User: The target is a cupin domain-containing protein from Pseudomonadota: MNTTLSDTSAVADGLPHTTMTRAGTQPSMAGPSGFFTRLVRVDPLFPANENINASGAYVTFEPGARSAWHTHPCGQHLVVTSGVGLTQEWGKPVQEIRPGDVIWCPPGVKHWHGAAPGTAMTHLAITGTTAHGKNVEWLEKVSDEQYNAR
The starting nanobody, numbered sequentially along its chain, is: QVQLQESGGGLVQAGGSLRLSCAASGGTSSIYVEGWFRQAPGKEREFVAASFFNNILTYYADSVRGRFTISRDNAKNTVYLEMNSLKPEDTAVYYCAAGRKPSSGFPSPSSYDFWGQGTQVTVSS

Backbone model:
């Protein structure tokens, strides 16, 4: 009987309400070859909004896959959820990252991240966004030599 | 049917700035990629910028990287292209485009299902 939301709440329907995006209902995307080496999959979670100025996605890297070098104007958190990953800040050694590790990449810091050579890796990415919607500046690809430097 | 309407084109001096808008209407809930292309007379339509999943991932052509920014106003269902440090080489008709498939072929026009009519940008020296 009560099959519709209140129509008198149409004026009050300007009020905010919680929403749910069900897992599996947003399409997955292959990571573009311009941003990534080898196979990468991006699973979107949520866009930035006016109140929480950061977007979220899961990113899964096949063994040996990695992002290009890049920076984030408002920083990025990574939370490793499975597998063994690698990350590197420009001018620093490659570091191994494991499930539960939290990585903060501050604004302007040139870095990359990806999976180790022998296993896939998945991380949550929470990426800050400027008032104008910019959240990343992609730079050059990570060469095999750079990737394999230990 | 999704319809896209560009606005904000015009004449601007080199070094200047301009912001293009692309308002979308009609059935937009399944749009997962939005992009800008441009076409100068006698040239092929070329990729400028793309936004995937409402700006979760963005990509720019090398020729505009660092000068152009794609952004979105979700409340208005509008995509923007903010163009700074404009050069005479940026003179073109600019088209917004949208697609239902977040495709690995994203620089190609064939990866986009819907197109606006275009807006002229002219950069004088």
């Amino acid at each position: 009987m009560n099959t519709t939301l209140s129509d008198t709440s149409a004026v009050a329907d300007g009020l905010p309400h919680t929403t749910m995006t069900r897992a599996g209902t947003q399409p997955s995307m292959a990571g573009p070859s311009g941003f990534f080496t080898r196979l990468v999959r991006v699973d979107p979670l949520f866009p930035a909004n006016e109140n929480i100025n950061a977007s979220g996605a899961y990113v899964t890297f096949e063994p040996g896959a990695r992002s290009a070098w890049h920076t984030h104007p408002c920083g990025q958190h990574l939370v490793v959820t499975s597998g063994v990953g690698l990350t590197q800040e420009w001018g620093k050694p490659v570091q191994e990252i494991r499930p539960g590790d939290v990585i903060w990449c501050p604004p302007g810091v040139k870095h990359w991240h990806g999976a180790a050579p022998g296993t896939a890796m998945t991380h949550l990415a929470i990426t800050g966004t400027t008032a104008h919607g910019k959240n990343v500046e992609w730079l050059e690809k990570v060469s095999d030599e750079q990737y394999n430097a230990r | 049917q999704v319809q896209l309407q560009e606005s904000g084109g015009g004449l601007v001096q080199a070094g200047g700035s301009l912001r293009l808008s692309c308002a979308a209407s009609g059935g937009t809930s399944s749009i997962y990629v939005e992009g800008w292309f441009r076409q100068a007379p006698g040239k092929e339509r070329e990729f400028v910028a793309a936004s995937f999943f409402n700006n979760i991932l963005t990509y720019y052509a090398d020729s505009v990287r660092g000068r152009f920014t794609i952004s979105r106003d979700n409340a208005k269902n509008t995509v923007y292209l903010e163009m700074n440090s404009l050069k005479p080489e940026d003179t073109a008709v600019y088209y917004c485009a949208a697609g239902r498939k977040p495709s690995s072929g994203f620089p190609s026009p064939s990866s986009y299902d819907f197109w606006g009519q275009g807006t002229q940008v002219t950069v004088s020296s």

Advisor: All structures and binding outcomes here come from prediction rather than measurement.

User: Is F53Y in the binder's CDR2 likely to hurt the interaction?

Advisor: No, predicted binding stays about the same. F53 lies against target P27, M29 and P44. Tyrosine keeps the M29 and P44 packing and hydrogen-bonds to the P27 backbone, with no evident net benefit. F53 stays.

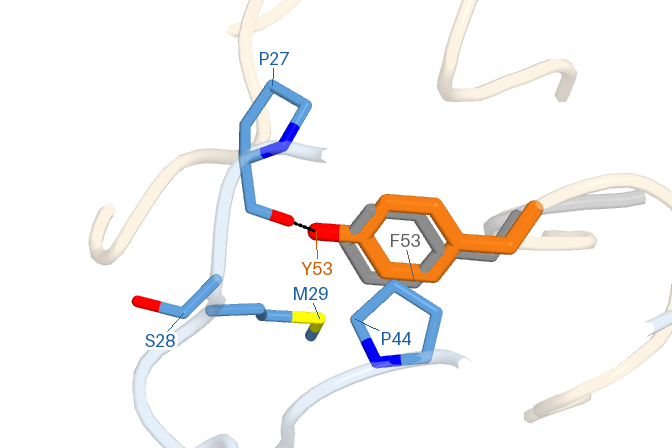
F53Y beside target P27, S28, M29 and P44, with the old side chain gray, the new one orange and the target residues blue. Each close-up shows one of several predicted models, with close polar atoms joined by dashes; a bond that most other predictions lack is treated as absent in the text.

User: Is F52L with I56Q beneficial, detrimental or neutral?

Advisor: Strongly detrimental in the prediction. In CDR2, F52 touches target M29 and I56 meets target P44 and F46, but the variant has no reliable bound arrangement. A polar glutamine may suit that nonpolar patch poorly, though this step cannot separate the substitutions. Both are dropped.

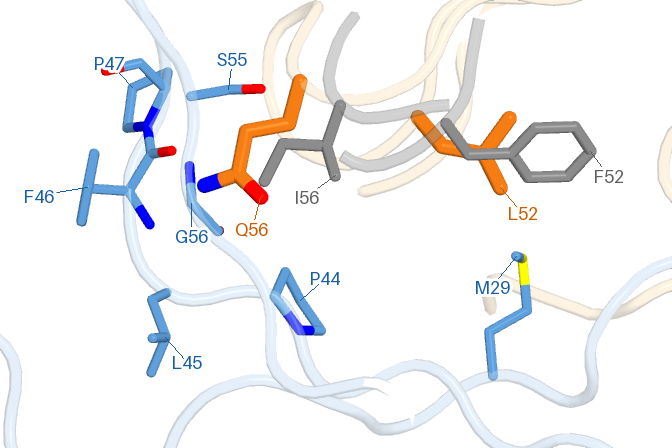
I56Q and F52L with target M29, P44, F46 and P47.

User: Does binding survive F52A, F53L and I56Q intact?

Advisor: No, it is predicted to weaken greatly. The original side chains cover target P27, M29, P44 and F46, and without them no convincing complex forms. Removing aromatic rings while adding an amide plausibly strips too much hydrophobic surface from CDR2. The starting design stands.

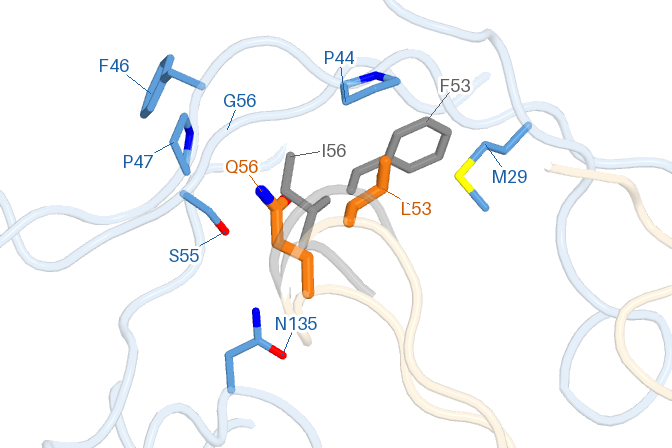
I56Q and F53L with target M29, P44, F46 and P47.

User: Suppose someone swaps in N54M and Y59L. Is that an upgrade?

Advisor: No, more of a wash for predicted binding. Binder M54 touches target P47, as N54 does. Binder Y59 rests on target G34 and F35, while leucine meets P32 and F35. Similar packing seems to replace the old, and neither substitution is kept.

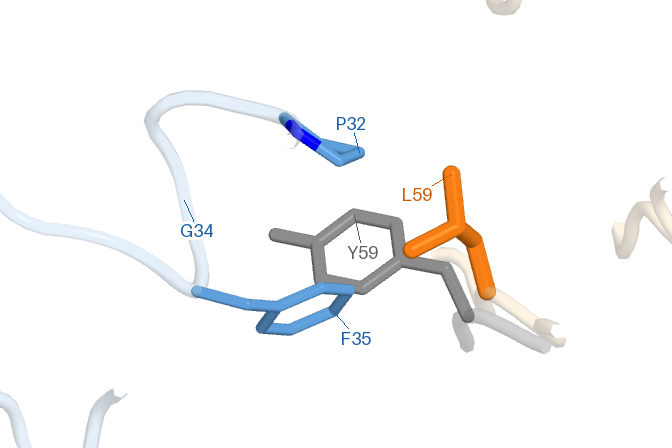
Y59L with target P32, G34 and F35.

User: Are F52P, F53V and N54L likely to hurt?

Advisor: Yes, the predicted loss is large. This stretch normally contacts target P27, M29, P44 and P47, and the variant cannot be placed with confidence. Proline may distort CDR2, and valine has less reach than phenylalanine, but their effects are not separable. None is kept.

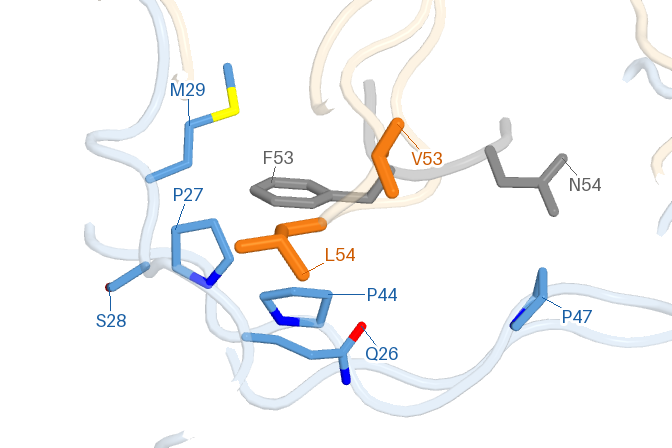
N54L and F53V, laid onto the earlier design's pose, near target P27, M29, P44 and P47.

User: Choose one label for N54S, P102R and F106N: beneficial, detrimental or neutral.

Advisor: Detrimental, by a wide predicted margin. Binder N54 meets target P47, while in CDR3, P102 meets target P27 and M29, and F106 meets target P32. The variant has no dependable docking position, perhaps because charged and polar groups match this proline-rich surface badly. It is discarded.

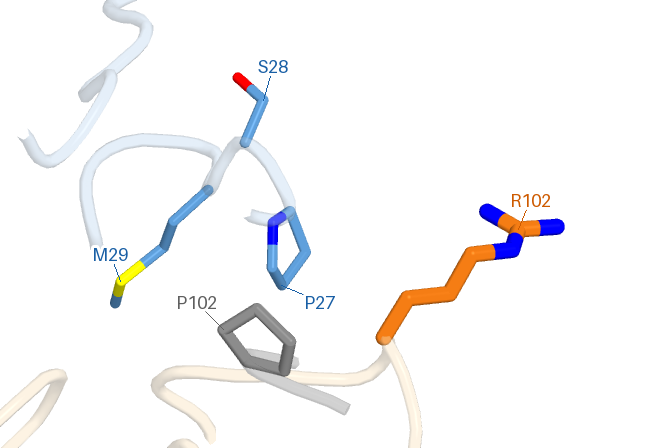
P102R, laid onto the earlier design's pose, near target P27, S28 and M29.

User: Does binding survive P107E intact?

Advisor: Yes, and it is predicted to improve. Neither residue at this CDR3 position holds a lasting target contact. Elsewhere, binder Y59 gains packing against target P32 and W138, and binder S104 reaches P32, while binder L57 leaves target M29. Replacing proline may let the loop settle differently. This becomes the best design so far.

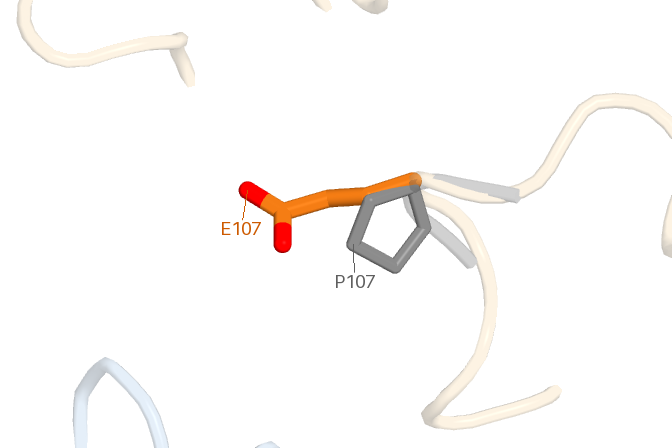
P107E, with no target residue close enough to be drawn.

User: Suppose L57M and Y112L go in on top of that. Is it an upgrade?

Advisor: Yes, a predicted upgrade. Binder L57 now lies against target V42, as does methionine, while CDR3 position 112 has no consistent contact either way. Binder G66 gains a backbone hydrogen bond to target E137, and binder F106 trades target F35 for M29. Flexible methionine may fit more easily, but neither substitution can take sole credit. Both carry forward.

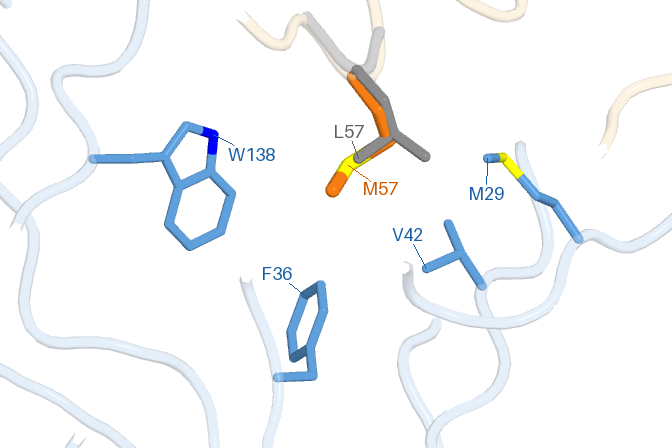
L57M with target M29, F36, V42 and W138.

User: Are S30K and F52L likely to hurt the interaction?

Advisor: No, it is expected to stay much the same. Position 30 in CDR1 remains off the interface, and binder L52 touches target M29 just as phenylalanine does. That tolerance points toward I56Q as the problem in the earlier pair, although the background differs. Neither substitution is adopted in this step.

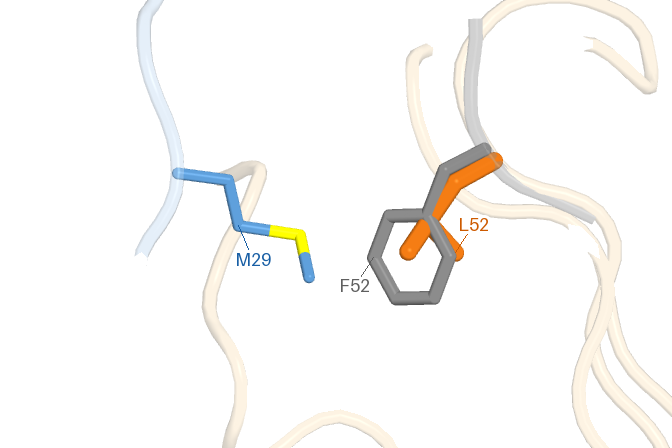
F52L beside target M29.

User: Which label fits F52L, G105D and S111T: beneficial, detrimental or neutral?

Advisor: Beneficial, according to the prediction. Binder L52 retains target M29, and CDR3 positions 105 and 111 make no stable target contact before or after. Binder R65 loses its hydrogen bond to the target W138 backbone, and binder E82 leaves target H132, so the contacts do not explain the gain. All three substitutions join the best design so far.

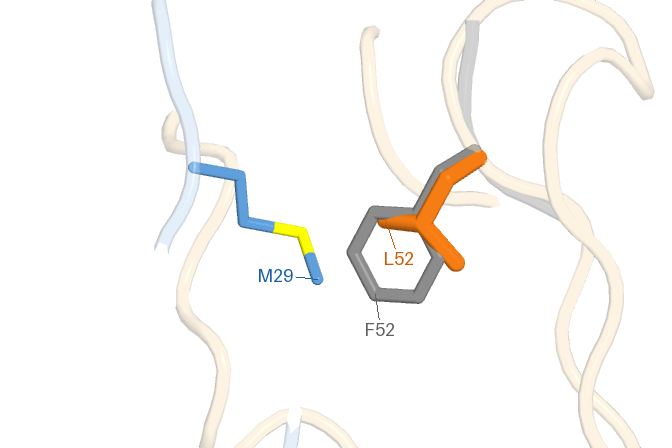
F52L with target M29.

User: Does binding survive Y59A intact?

Advisor: No, modelled binding weakens sharply. Binder Y59 spans target P32, F35 and W138, whereas alanine reaches only F35. Hydrogen bonds from binder T58 and G66 to target N135 and E137 also disappear, and new contacts from binder I56 and M57 do not compensate. A large side chain seems necessary to bridge these target rings, so Y59 stays.

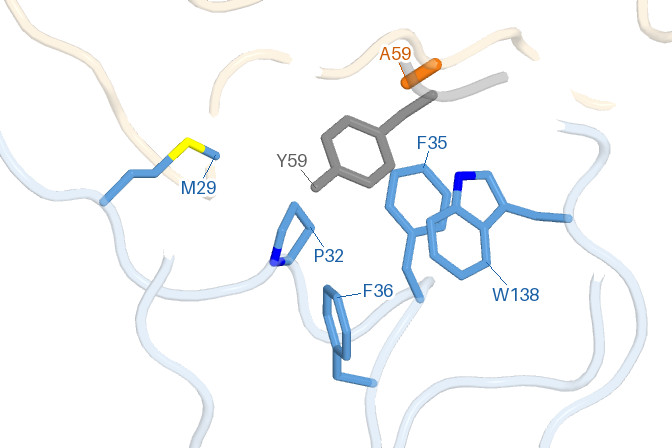
Y59A with target M29, P32, F35, F36 and W138.

User: Suppose someone swaps in S30K alone. Is that an upgrade?

Advisor: No, the prediction is about even. Neither serine nor lysine engages the target consistently, so the added charge apparently has no partner there. S30 stays.

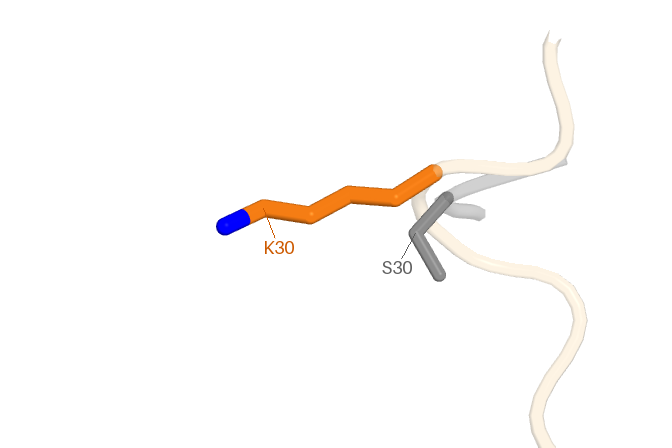
S30K, with no target residue near enough to show.

User: Are Y32H, I56L and S104F likely to hurt?

Advisor: Yes, predicted binding falls steeply. Y32 in CDR1 touches target P27, binder I56 fits against target P44, F46 and P47, and binder S104 meets target A30 and P32. No trustworthy complex emerges for the variant. Leucine's different branching or phenylalanine's bulk could spoil the fit, and histidine may contribute too. All are dropped.

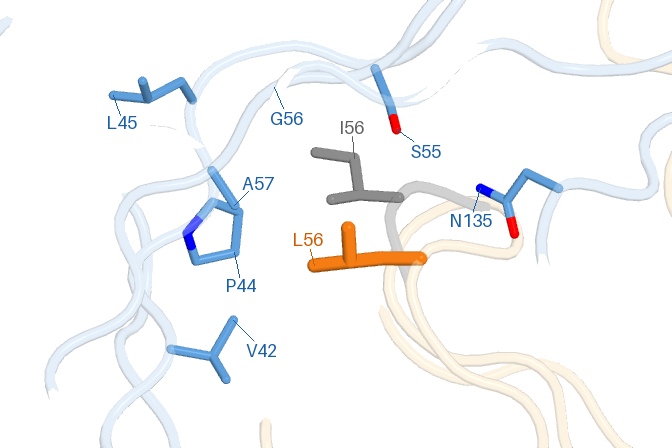
I56L with target V42, P44, L45, S55 and N135.

User: Choose a label for F53R with S104D: beneficial, detrimental or neutral.

Advisor: Detrimental, and heavily so in the model. Binder R53 keeps target P44 and hydrogen-bonds to target Q26, but gives up the ring's contacts with P27 and M29. Binder D104 retains target A30 and loses P32. Both charges appear to cost nonpolar packing, and neither is kept.

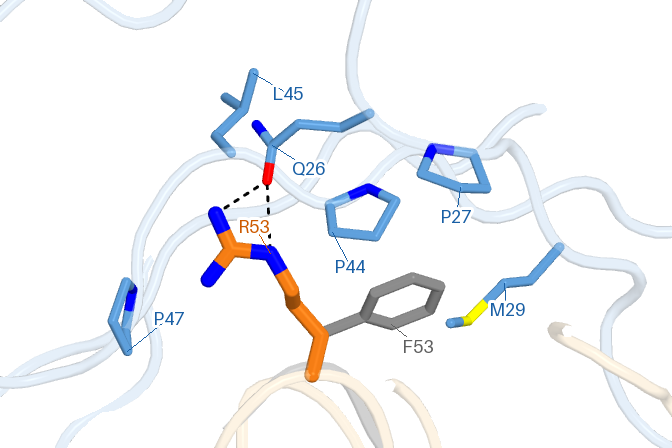
F53R with target Q26, P27, M29 and P44.

User: Does binding survive N55T, I56L and P102I intact?

Advisor: No, it is computed to be far weaker. Binder N55 hydrogen-bonds to the target G133 backbone and, through its own backbone, to target N135. Binder I56 and P102 cover the patches around target P44 and P27. The variant's placement is too uncertain to assign contacts. Threonine may lack the amide's reach, and I56L again accompanies a loss without being isolated. None carries forward.

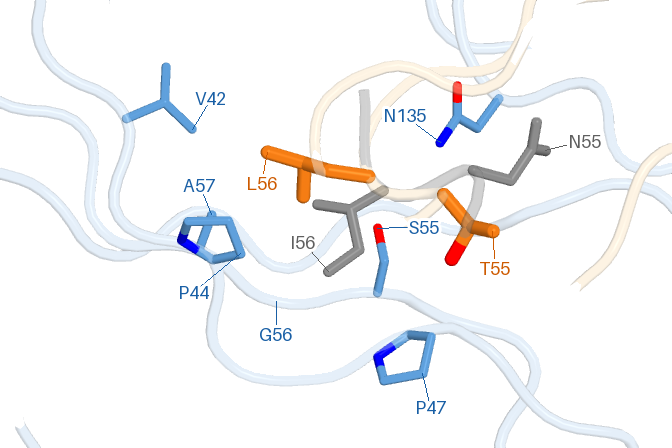
I56L and N55T with target V42, P44, P47 and N135.

User: Suppose Y32D and P102Q go in. Is that an upgrade?

Advisor: No, a predicted downgrade. Binder D32 still touches target P27, but binder Q102 keeps only target M29 and loses P27. New hydrogen bonds from framework R65 and F68 to target W138 and K134 do not rescue it. Poorer nonpolar cover for P27 is a plausible cause, and the pair is discarded.

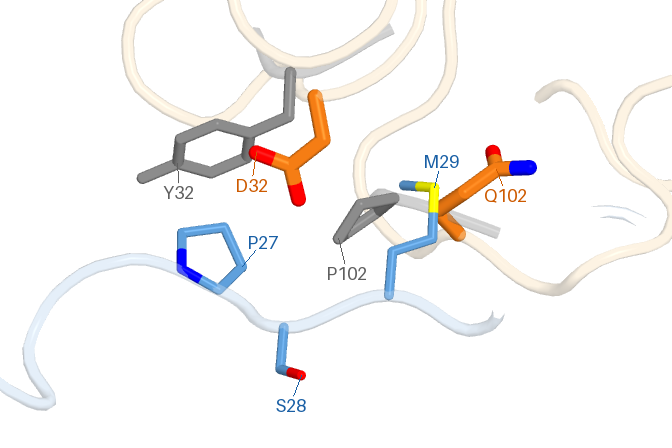
P102Q and Y32D with target P27, S28 and M29.

User: Are Y32H, T58V and S104N likely to hurt?

Advisor: Yes, severely, by the prediction. Binder H32 retains target P27. Binder V58 keeps the backbone hydrogen bond to target W138 but, lacking threonine's hydroxyl, loses the bond to target N135. Binder N104 keeps target A30 and loses P32. Either loss might outweigh the framework contacts gained, and the best design so far is unchanged.

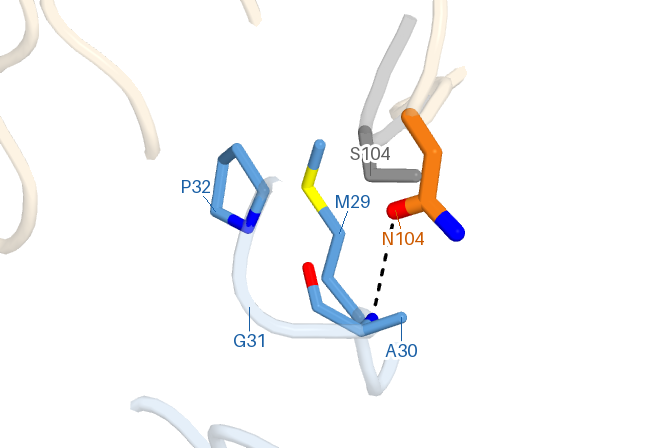
S104N with target M29, A30, G31 and P32.

User: Is L52F with S108E beneficial, detrimental or neutral?

Advisor: Neutral for predicted binding. Restored F52 touches target M29 as leucine does, and CDR3 position 108 has no persistent contact with either side chain. Binder R65 regains its hydrogen bond to the target W138 backbone without a clear benefit. L52 and S108 stay.

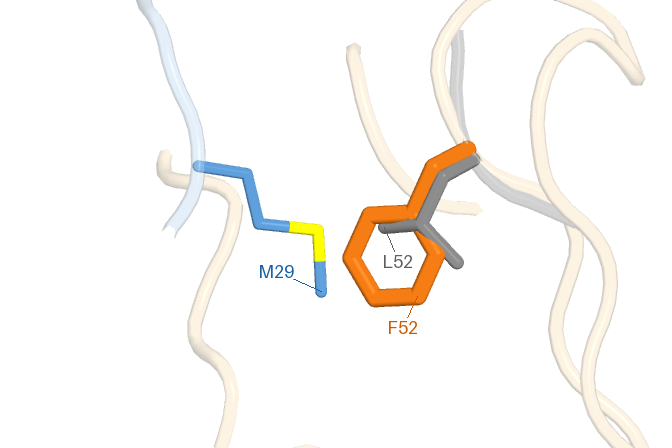
L52F beside target M29.

User: Which design is best overall?

Advisor: The one carrying F52L, L57M, G105D, P107E, S111T and Y112L. It is predicted to bind far better than the start, with a confidently modelled interface. Its sequence is: QVQLQESGGGLVQAGGSLRLSCAASGGTSSIYVEGWFRQAPGKEREFVAASLFNNIMTYYADSVRGRFTISRDNAKNTVYLEMNSLKPEDTAVYYCAAGRKPSSDFESPSTLDFWGQGTQVTVSS

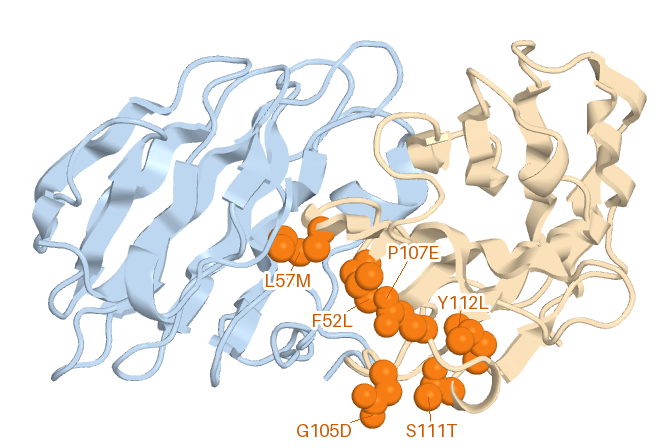
The final complex, with the target pale blue, the binder pale orange and the side chains that differ from the start as orange spheres.

User: What does this target want from a binder?

Advisor: The predictions favor a largely hydrophobic CDR2 against the target's prolines, methionine and aromatic rings. That means an aromatic at binder 53 for target P27, M29 and P44, isoleucine at 56 for target P44, F46 and P47, and a large side chain at 59 for target P32, F35 and W138. Leucine or phenylalanine serves at binder 52, and M57 covers target V42. Binder N55 and T58 supply hydrogen bonds to target G133, N135 and W138.

Around that core, the predictions favor keeping binder Y32 and P102 over target P27, and the small S104 and aromatic F106 beside target P32. Every improving step includes a CDR3 substitution outside direct contact, though only P107E is isolated.

They disfavor shrinking Y59 to alanine and, on the less certain evidence of combined substitutions, putting charges or polar amides at binder 53, 56, 102 or 104. A new hydrogen bond does not appear to repay lost packing on this surface.